Mutations in a designed minibinder against HypA

The target was the hydrogenase maturation nickel metallochaperone HypA from an Omnitrophica bacterium.

Target sequence: MHEYSLVNSVIKSIINKTKDLNIKKITSIKIKLGKLKMVSKEEFQDTFSFLASNTICEGAKLDIEETDDDILEIENIEVESDKD

Starting binder, the initial template: NPEDEKEQEEQLAYIKEKAKPYIREAEKKGISYEVYHHLGKEEEGGELYPVAELLILFSDGTAIFLKVKKKRLRISWFKDAKQISPELLRRLLQ

Backbone model:
Amino acid sequence: MHEYSLVNSVIKSIINKTKDLNIKKITSIKIKLGKLKMVSKEEFQDTFSFLASNTICEGAKLDIEETDDDILEIENIEVESDKD
Amino acid sequence: NPEDEKEQEEQLAYIKEKAKPYIREAEKKGISYEVYHHLGKEEEGGELYPVAELLILFSDGTAIFLKVKKKRLRISWFKDAKQISPELLRRLLQ
């Protein structure tokens, strides 16, 4: 299993969901991470910190709920920006 | 206060505009939705600021919440609307 591929899919999904909002900062992300993905919370967290650099996800709080399945899902996204 | 009321209406119009891409996506997918709003005031640093809030509940169980205060925009997307706090729901759904 490749943790870089899993983390990238989350980052891309967030960017796609927010592309039309002229958003400058993702503040918080909550995910469900299935244990069958064979990536620990710590590995996912560290990889996220690395791959989120220089994206709108940089510095975002990542809350991970581990589950007993093979699911990777975004449960919630929090965004802050300045009003134009 | 007339100035606050004007600002709240402008805030509401702004977040309705920011919500349009999500509404258009739902319409393309045949997903229905209900729109709620709340206009209020919040204290910060001893002063009251006008606030506008918008909640959209989609028939697929997802939701989006938008809030503007002091020219700051906050957007919360929920995969499951049941994650939304009871206080927020009471304020928006009355």

All structures and binding effects described here were computed predictions rather than measurements.

The first variant changed histidine 37 to tyrosine in the binder's first strand, where the histidine made no stable target contact. The mutation appeared neutral in the prediction. Tyrosine did not engage the target either, which probably explained the result, and the template was kept.

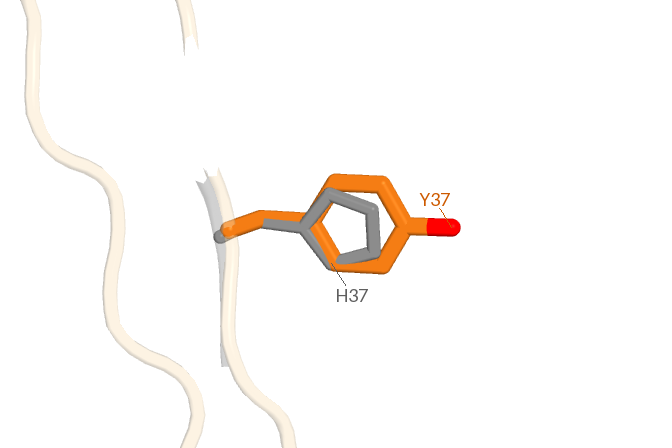
Histidine 37 to tyrosine, with no target residue near enough to show; close-ups use gray for the old side chain, orange for the new and blue for the target. These views use one predicted model apiece and draw its polar contacts as dashes; the description keeps to bonds found in a majority of the models.

Lysine 79 to phenylalanine altered a loop residue that lay against target Glu75 and shared a backbone hydrogen bond with it. This variant was predicted to bind far worse than the template and was discarded. The ring reached target Ile14, Lys17, Ile74 and Ile77, but the Glu75 bond disappeared. The new nonpolar packing apparently could not replace a lysine beside an acidic strand.

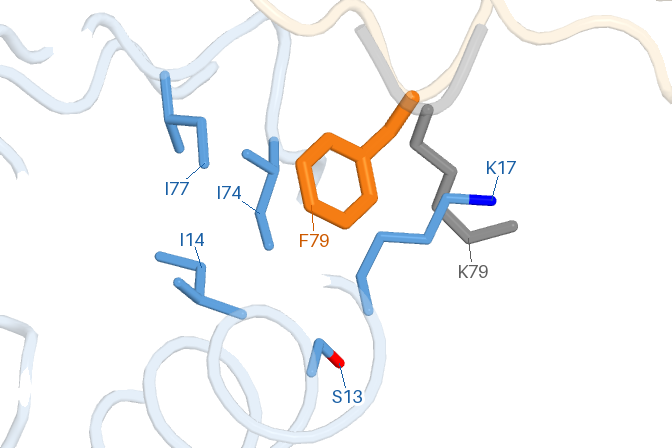
Lysine 79 to phenylalanine, with target Ile14, Lys17, Ile74 and Ile77.

Tryptophan 77 to phenylalanine reduced a fourth-strand side chain that rested on target Lys17, Ile74 and Ile77. Predicted binding rose sharply, and the variant became the template. Phe77 retained the backbone bonds to target Asn76 and Ile77 and packed against Lys17, Thr18, Leu21, Ile77 and Val79. The smaller ring probably fitted better between the target's helix and strand.

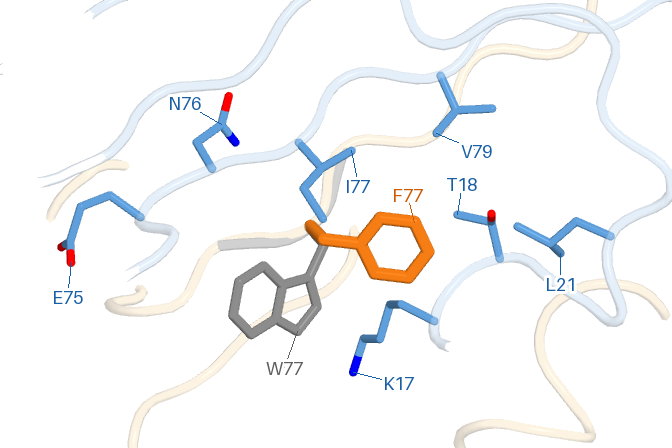
Tryptophan 77 to phenylalanine, with target Lys17, Thr18, Leu21, Ile77 and Val79.

Tyrosine 22 to isoleucine replaced a first-helix residue that touched target Lys17 and Leu21 and hydrogen-bonded to the Lys17 backbone. The mutation greatly impaired modelled binding and was dropped. Isoleucine retained only the Leu21 contact, suggesting that the site needed tyrosine's combination of a broad ring and a hydroxyl.

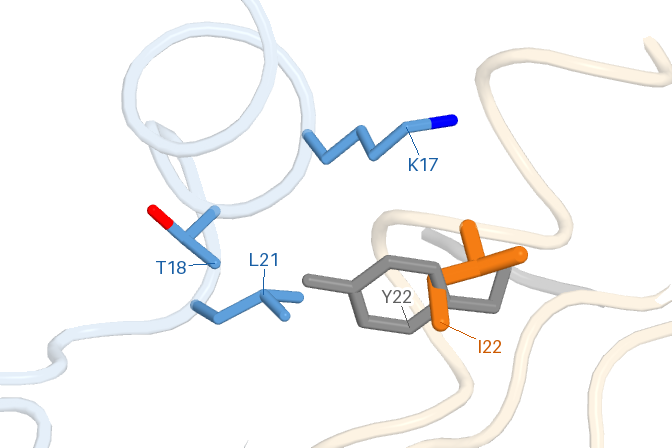
Tyrosine 22 to isoleucine, with target Lys17, Thr18 and Leu21.

Arginine 72 to aspartate reversed a charge on the fourth strand, where the arginine only grazed target Ser81 and Lys83. The mutation appeared to compromise binding in the model and was not retained. Asp72 lay near target Asp82, so repulsion between the carboxylates was a likely cause.

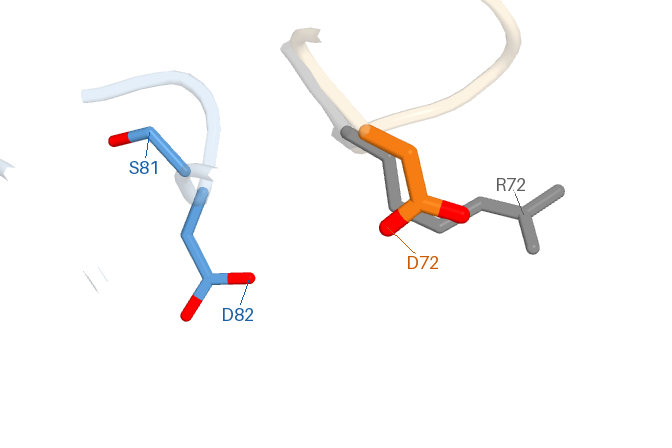
Arginine 72 to aspartate, with target Ser81 and Asp82.

Tyrosine 22 to arginine again replaced the ring that contacted target Lys17 and Leu21. According to the prediction, this variant bound worse than the template, which remained in place. Arginine scarcely reached Lys17, and the binder shifted, moving its Tyr14 from target Asp84 to Ser81 and Asp82. Like isoleucine, arginine seemed unable to supply both packing and the hydrogen bond.

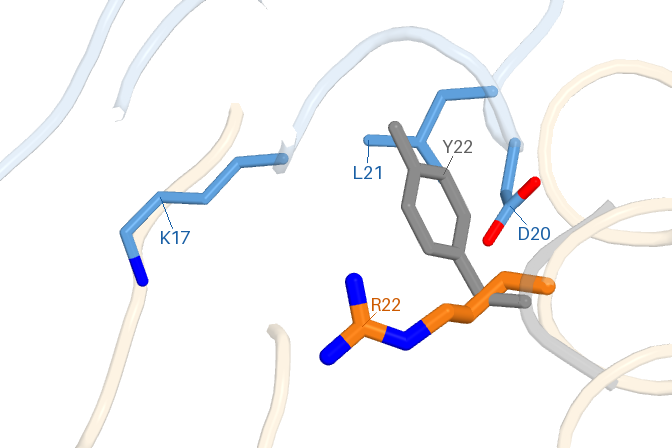
Tyrosine 22 to arginine, with target Lys17, Asp20 and Leu21.

Arginine 74 to proline removed a fourth-strand side chain that formed a salt bridge with target Glu80. Computed binding fell steeply, and the mutation was set aside. Proline made only glancing contact with target Asn76, Ile77 and Glu78. Besides removing the charge, it probably distorted the pairing strand, since proline has a constrained backbone and no amide hydrogen.

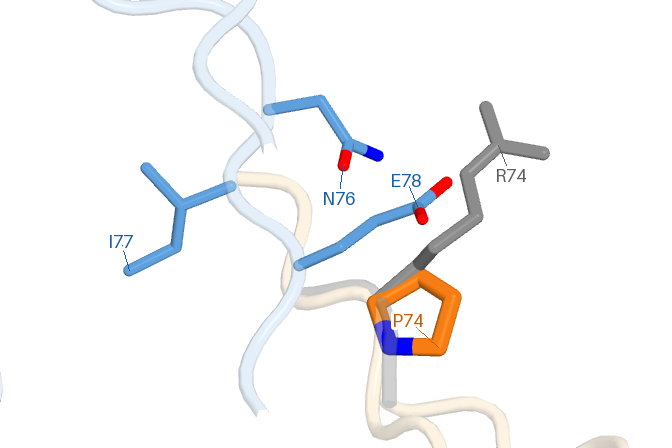
Arginine 74 to proline, with target Asn76, Ile77 and Glu78.

Lysine 70 to alanine shortened a loop residue that brushed target Lys83. The mutation had essentially no effect on predicted binding and was not carried forward. Alanine made no lasting contact, implying that the lysine had contributed little.

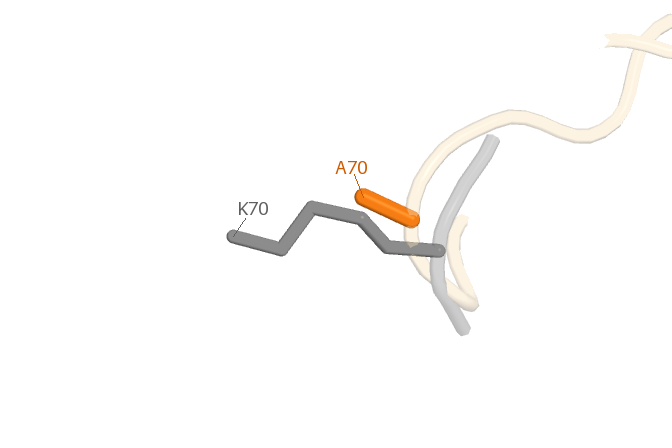
Lysine 70 to alanine, with no target residue near enough to show.

Lysine 18 to histidine changed a first-helix residue that was salt-bridged to target Asp84. In the model, this appeared to weaken binding severely, and the template stood. Histidine rested on target Leu21, while both the salt bridge and the contacts of binder Tyr14 with Asp84 were lost. A shorter, mostly uncharged side chain probably could not hold the target's acidic tail.

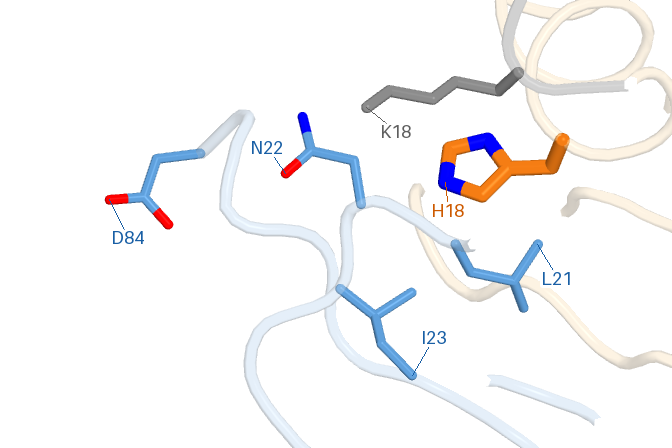
Lysine 18 to histidine, with target Leu21, Asn22 and Asp84.

Isoleucine 75 to leucine altered a fourth-strand residue that touched target Leu21 and paired with the Val79 backbone. The variant was predicted to bind worse than the template and was rejected. Leu75 paired with target Ile77 instead, and binder Phe77 lost its contact with Leu21. Leucine's lower strand propensity and different branching may have unsettled the packing.

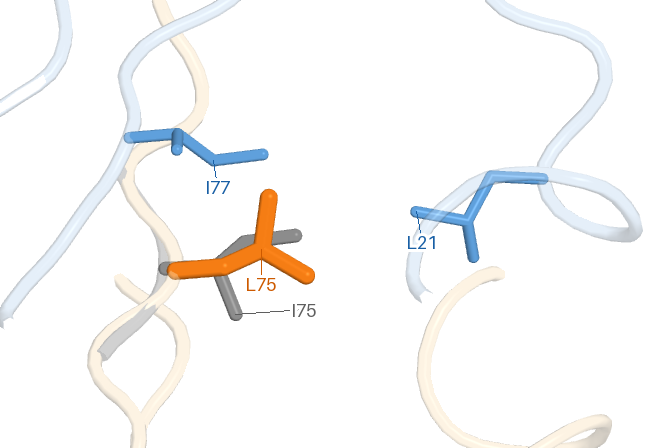
Isoleucine 75 to leucine, with target Leu21 and Ile77.

Lysine 79 to leucine replaced the residue lying against target Glu73 and Glu75 and bonded to the Glu75 backbone. Modelled binding dropped far below that of the template, which was kept. Leucine only skimmed target Glu73 and Ile74, and the backbone bond was lost. As with phenylalanine, a nonpolar group seemed poorly suited to these acidic neighbors.

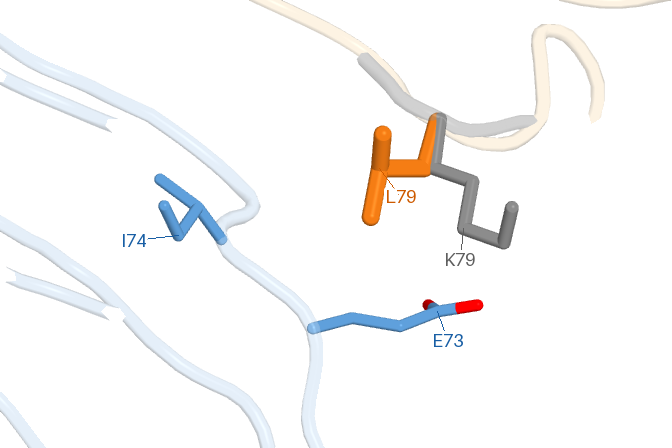
Lysine 79 to leucine, with target Glu73 and Ile74.

Glutamine 83 to lysine changed a binder loop residue that hydrogen-bonded to target Glu75. The mutation left predicted binding about the same and was not adopted. The lysine gave up that bond and approached the similarly charged target Lys32, apparently at little cost in this peripheral position.

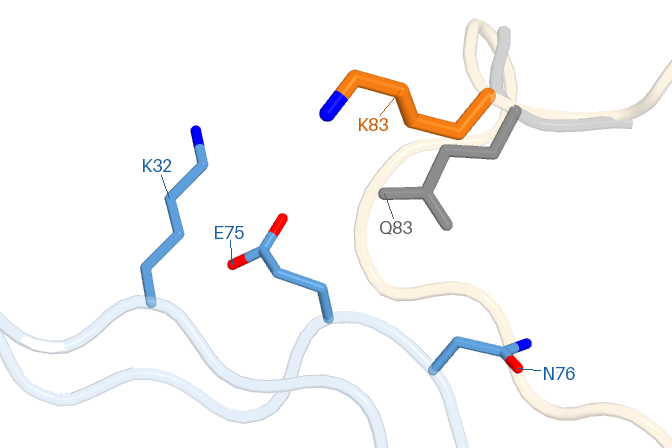
Glutamine 83 to lysine, with target Lys32, Glu75 and Asn76.

Valine 68 to glutamine altered a third-strand residue in marginal contact with target Lys83. The mutation appeared to boost binding in the prediction, and this variant became the template. Gln68 hydrogen-bonded to target Ser81, and the binder shifted, its fourth strand pairing two residues earlier along the target. Binder Tyr14 left target Asp84, while binder Glu7, Glu10 and Gln11 gathered around target Lys83. The longer, polar side chain may have stabilized this arrangement, although its hydrogen bond could not be separated from the wider movement.

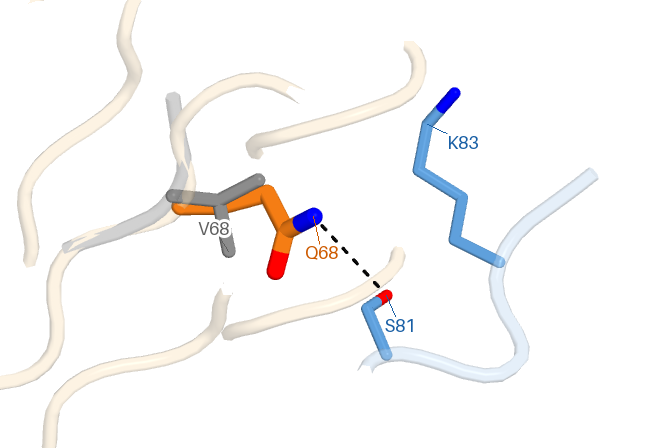
Valine 68 to glutamine, with target Ser81 and Lys83.

Glutamate 10 to isoleucine removed a first-helix carboxylate that formed a salt bridge with target Lys83. The variant was predicted to bind much like the template, which was retained. Ile10 and binder Gln68 both packed against Lys83. The salt bridge seemed dispensable, perhaps because binder Glu7 also paired with that lysine.

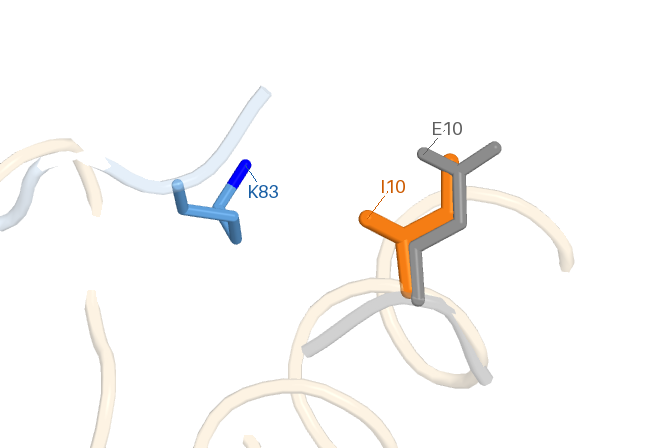
Glutamate 10 to isoleucine, with target Lys83.

Lysine 18 to glycine deleted a side chain that now bridged to target Asp82 and hydrogen-bonded to the Leu21 backbone. Computed binding declined sharply, and the variant was discarded. Glycine hardly touched Leu21, and binder Glu7, Gln11 and Tyr14 also lost interactions with the target's tail. As with histidine, the missing long, charged side chain was the likely cause, possibly compounded by glycine's tendency to loosen helices.

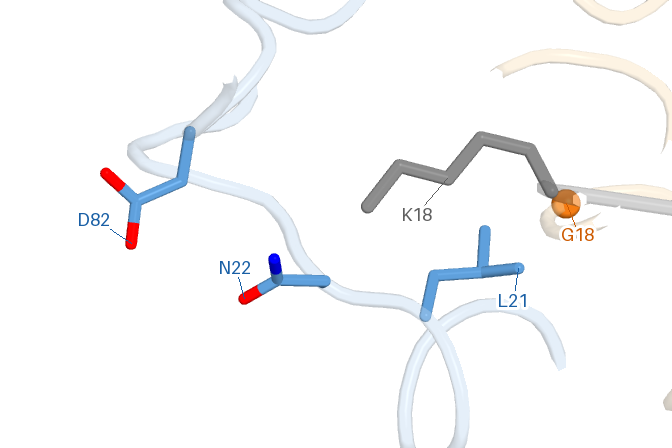
Lysine 18 to glycine, with target Leu21, Asn22 and Asp82.

Glutamate 10 to threonine put a small polar residue in place of the salt bridge to target Lys83. The mutation made no clear difference to modelled binding and was not kept. Threonine packed against Lys83, again suggesting that a negative charge was unnecessary here.

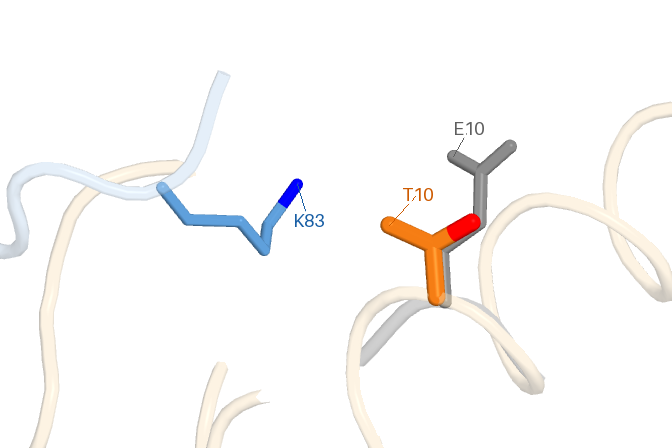
Glutamate 10 to threonine, with target Lys83.

Phenylalanine 77 to leucine replaced the ring that now rested on target Lys17 and Ile74, at a position paired with the Glu75 backbone. The mutation appeared to undermine predicted binding heavily, so phenylalanine stayed. Leu77 packed only against target Ile77, the strand slid back to its original pairing, and binder Glu7, Glu10 and Gln11 released target Lys83. Leucine was probably too small or too poorly shaped for a site where tryptophan had seemed too bulky.

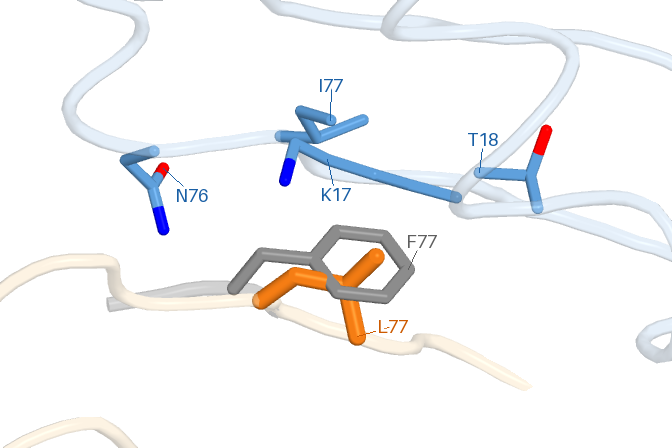
Phenylalanine 77 to leucine, with target Lys17, Thr18, Asn76 and Ile77.

Proline 21 to lysine changed a first-helix residue lying against target Asp20 and Leu21. According to the prediction, the variant bound about as well as the template, which was unchanged. Lysine hydrogen-bonded to the backbones of target Asn16 and Lys19 and touched Lys17, Lys19 and Leu21. The contacts did not explain why no gain followed.

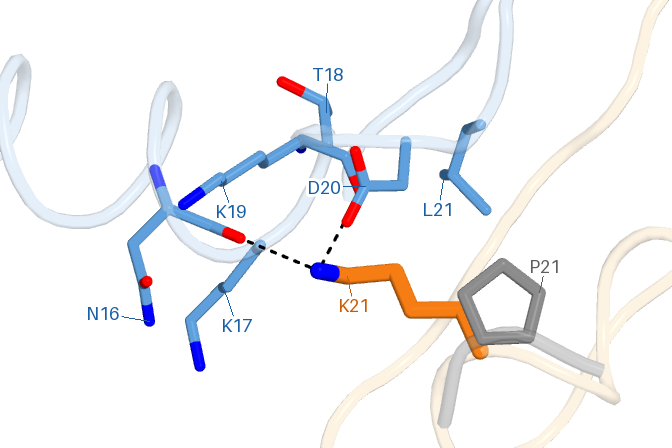
Proline 21 to lysine, with target Asn16, Lys17, Lys19 and Leu21.

Glutamate 10 to lysine reversed the charge of the residue salt-bridged to target Lys83. Predicted binding stayed roughly level, and the mutation was not adopted. The new lysine barely met Lys83, so even a like charge seemed tolerable at this position.

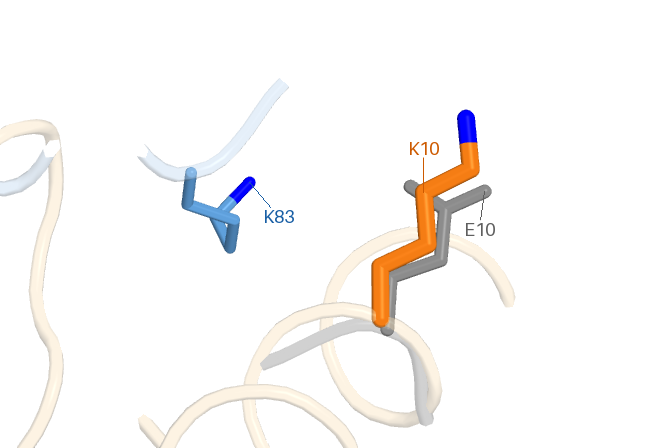
Glutamate 10 to lysine, with target Lys83.

The best design overall carried tryptophan 77 to phenylalanine and valine 68 to glutamine. It was predicted to bind far better than the starting binder, and its interface was modelled with confidence.

Final binder: NPEDEKEQEEQLAYIKEKAKPYIREAEKKGISYEVYHHLGKEEEGGELYPVAELLILFSDGTAIFLKQKKKRLRISFFKDAKQISPELLRRLLQ

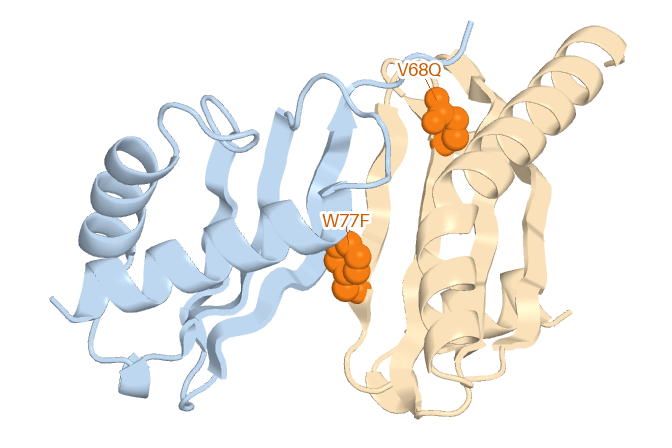
The final complex, with the target in pale blue, the binder in pale orange and the side chains at mutated positions 68 and 77 as orange spheres.

The predictions favored a binder that paired with the target's last strand, through binder Lys71, Leu73, Ile75 and Phe77 opposite target Ser81, Val79, Ile77 and Glu75. Beside the target helix, they preferred phenylalanine at binder position 77, isoleucine at 75 and tyrosine at 22. The target's acidic strand and tail appeared to call for basic partners, namely binder Lys18, Arg74 and Lys79. Target Ser81 was suited by the polar Gln68, while binder Tyr14, never mutated, also held the tail.

The predictions disfavored proline in the pairing strand, aspartate at binder position 72, nonpolar replacements for Lys79, and loss of the Lys18 side chain or the Tyr22 ring. Binder positions 10, 21, 37, 70 and 83 tolerated the mutations tried without any predicted benefit.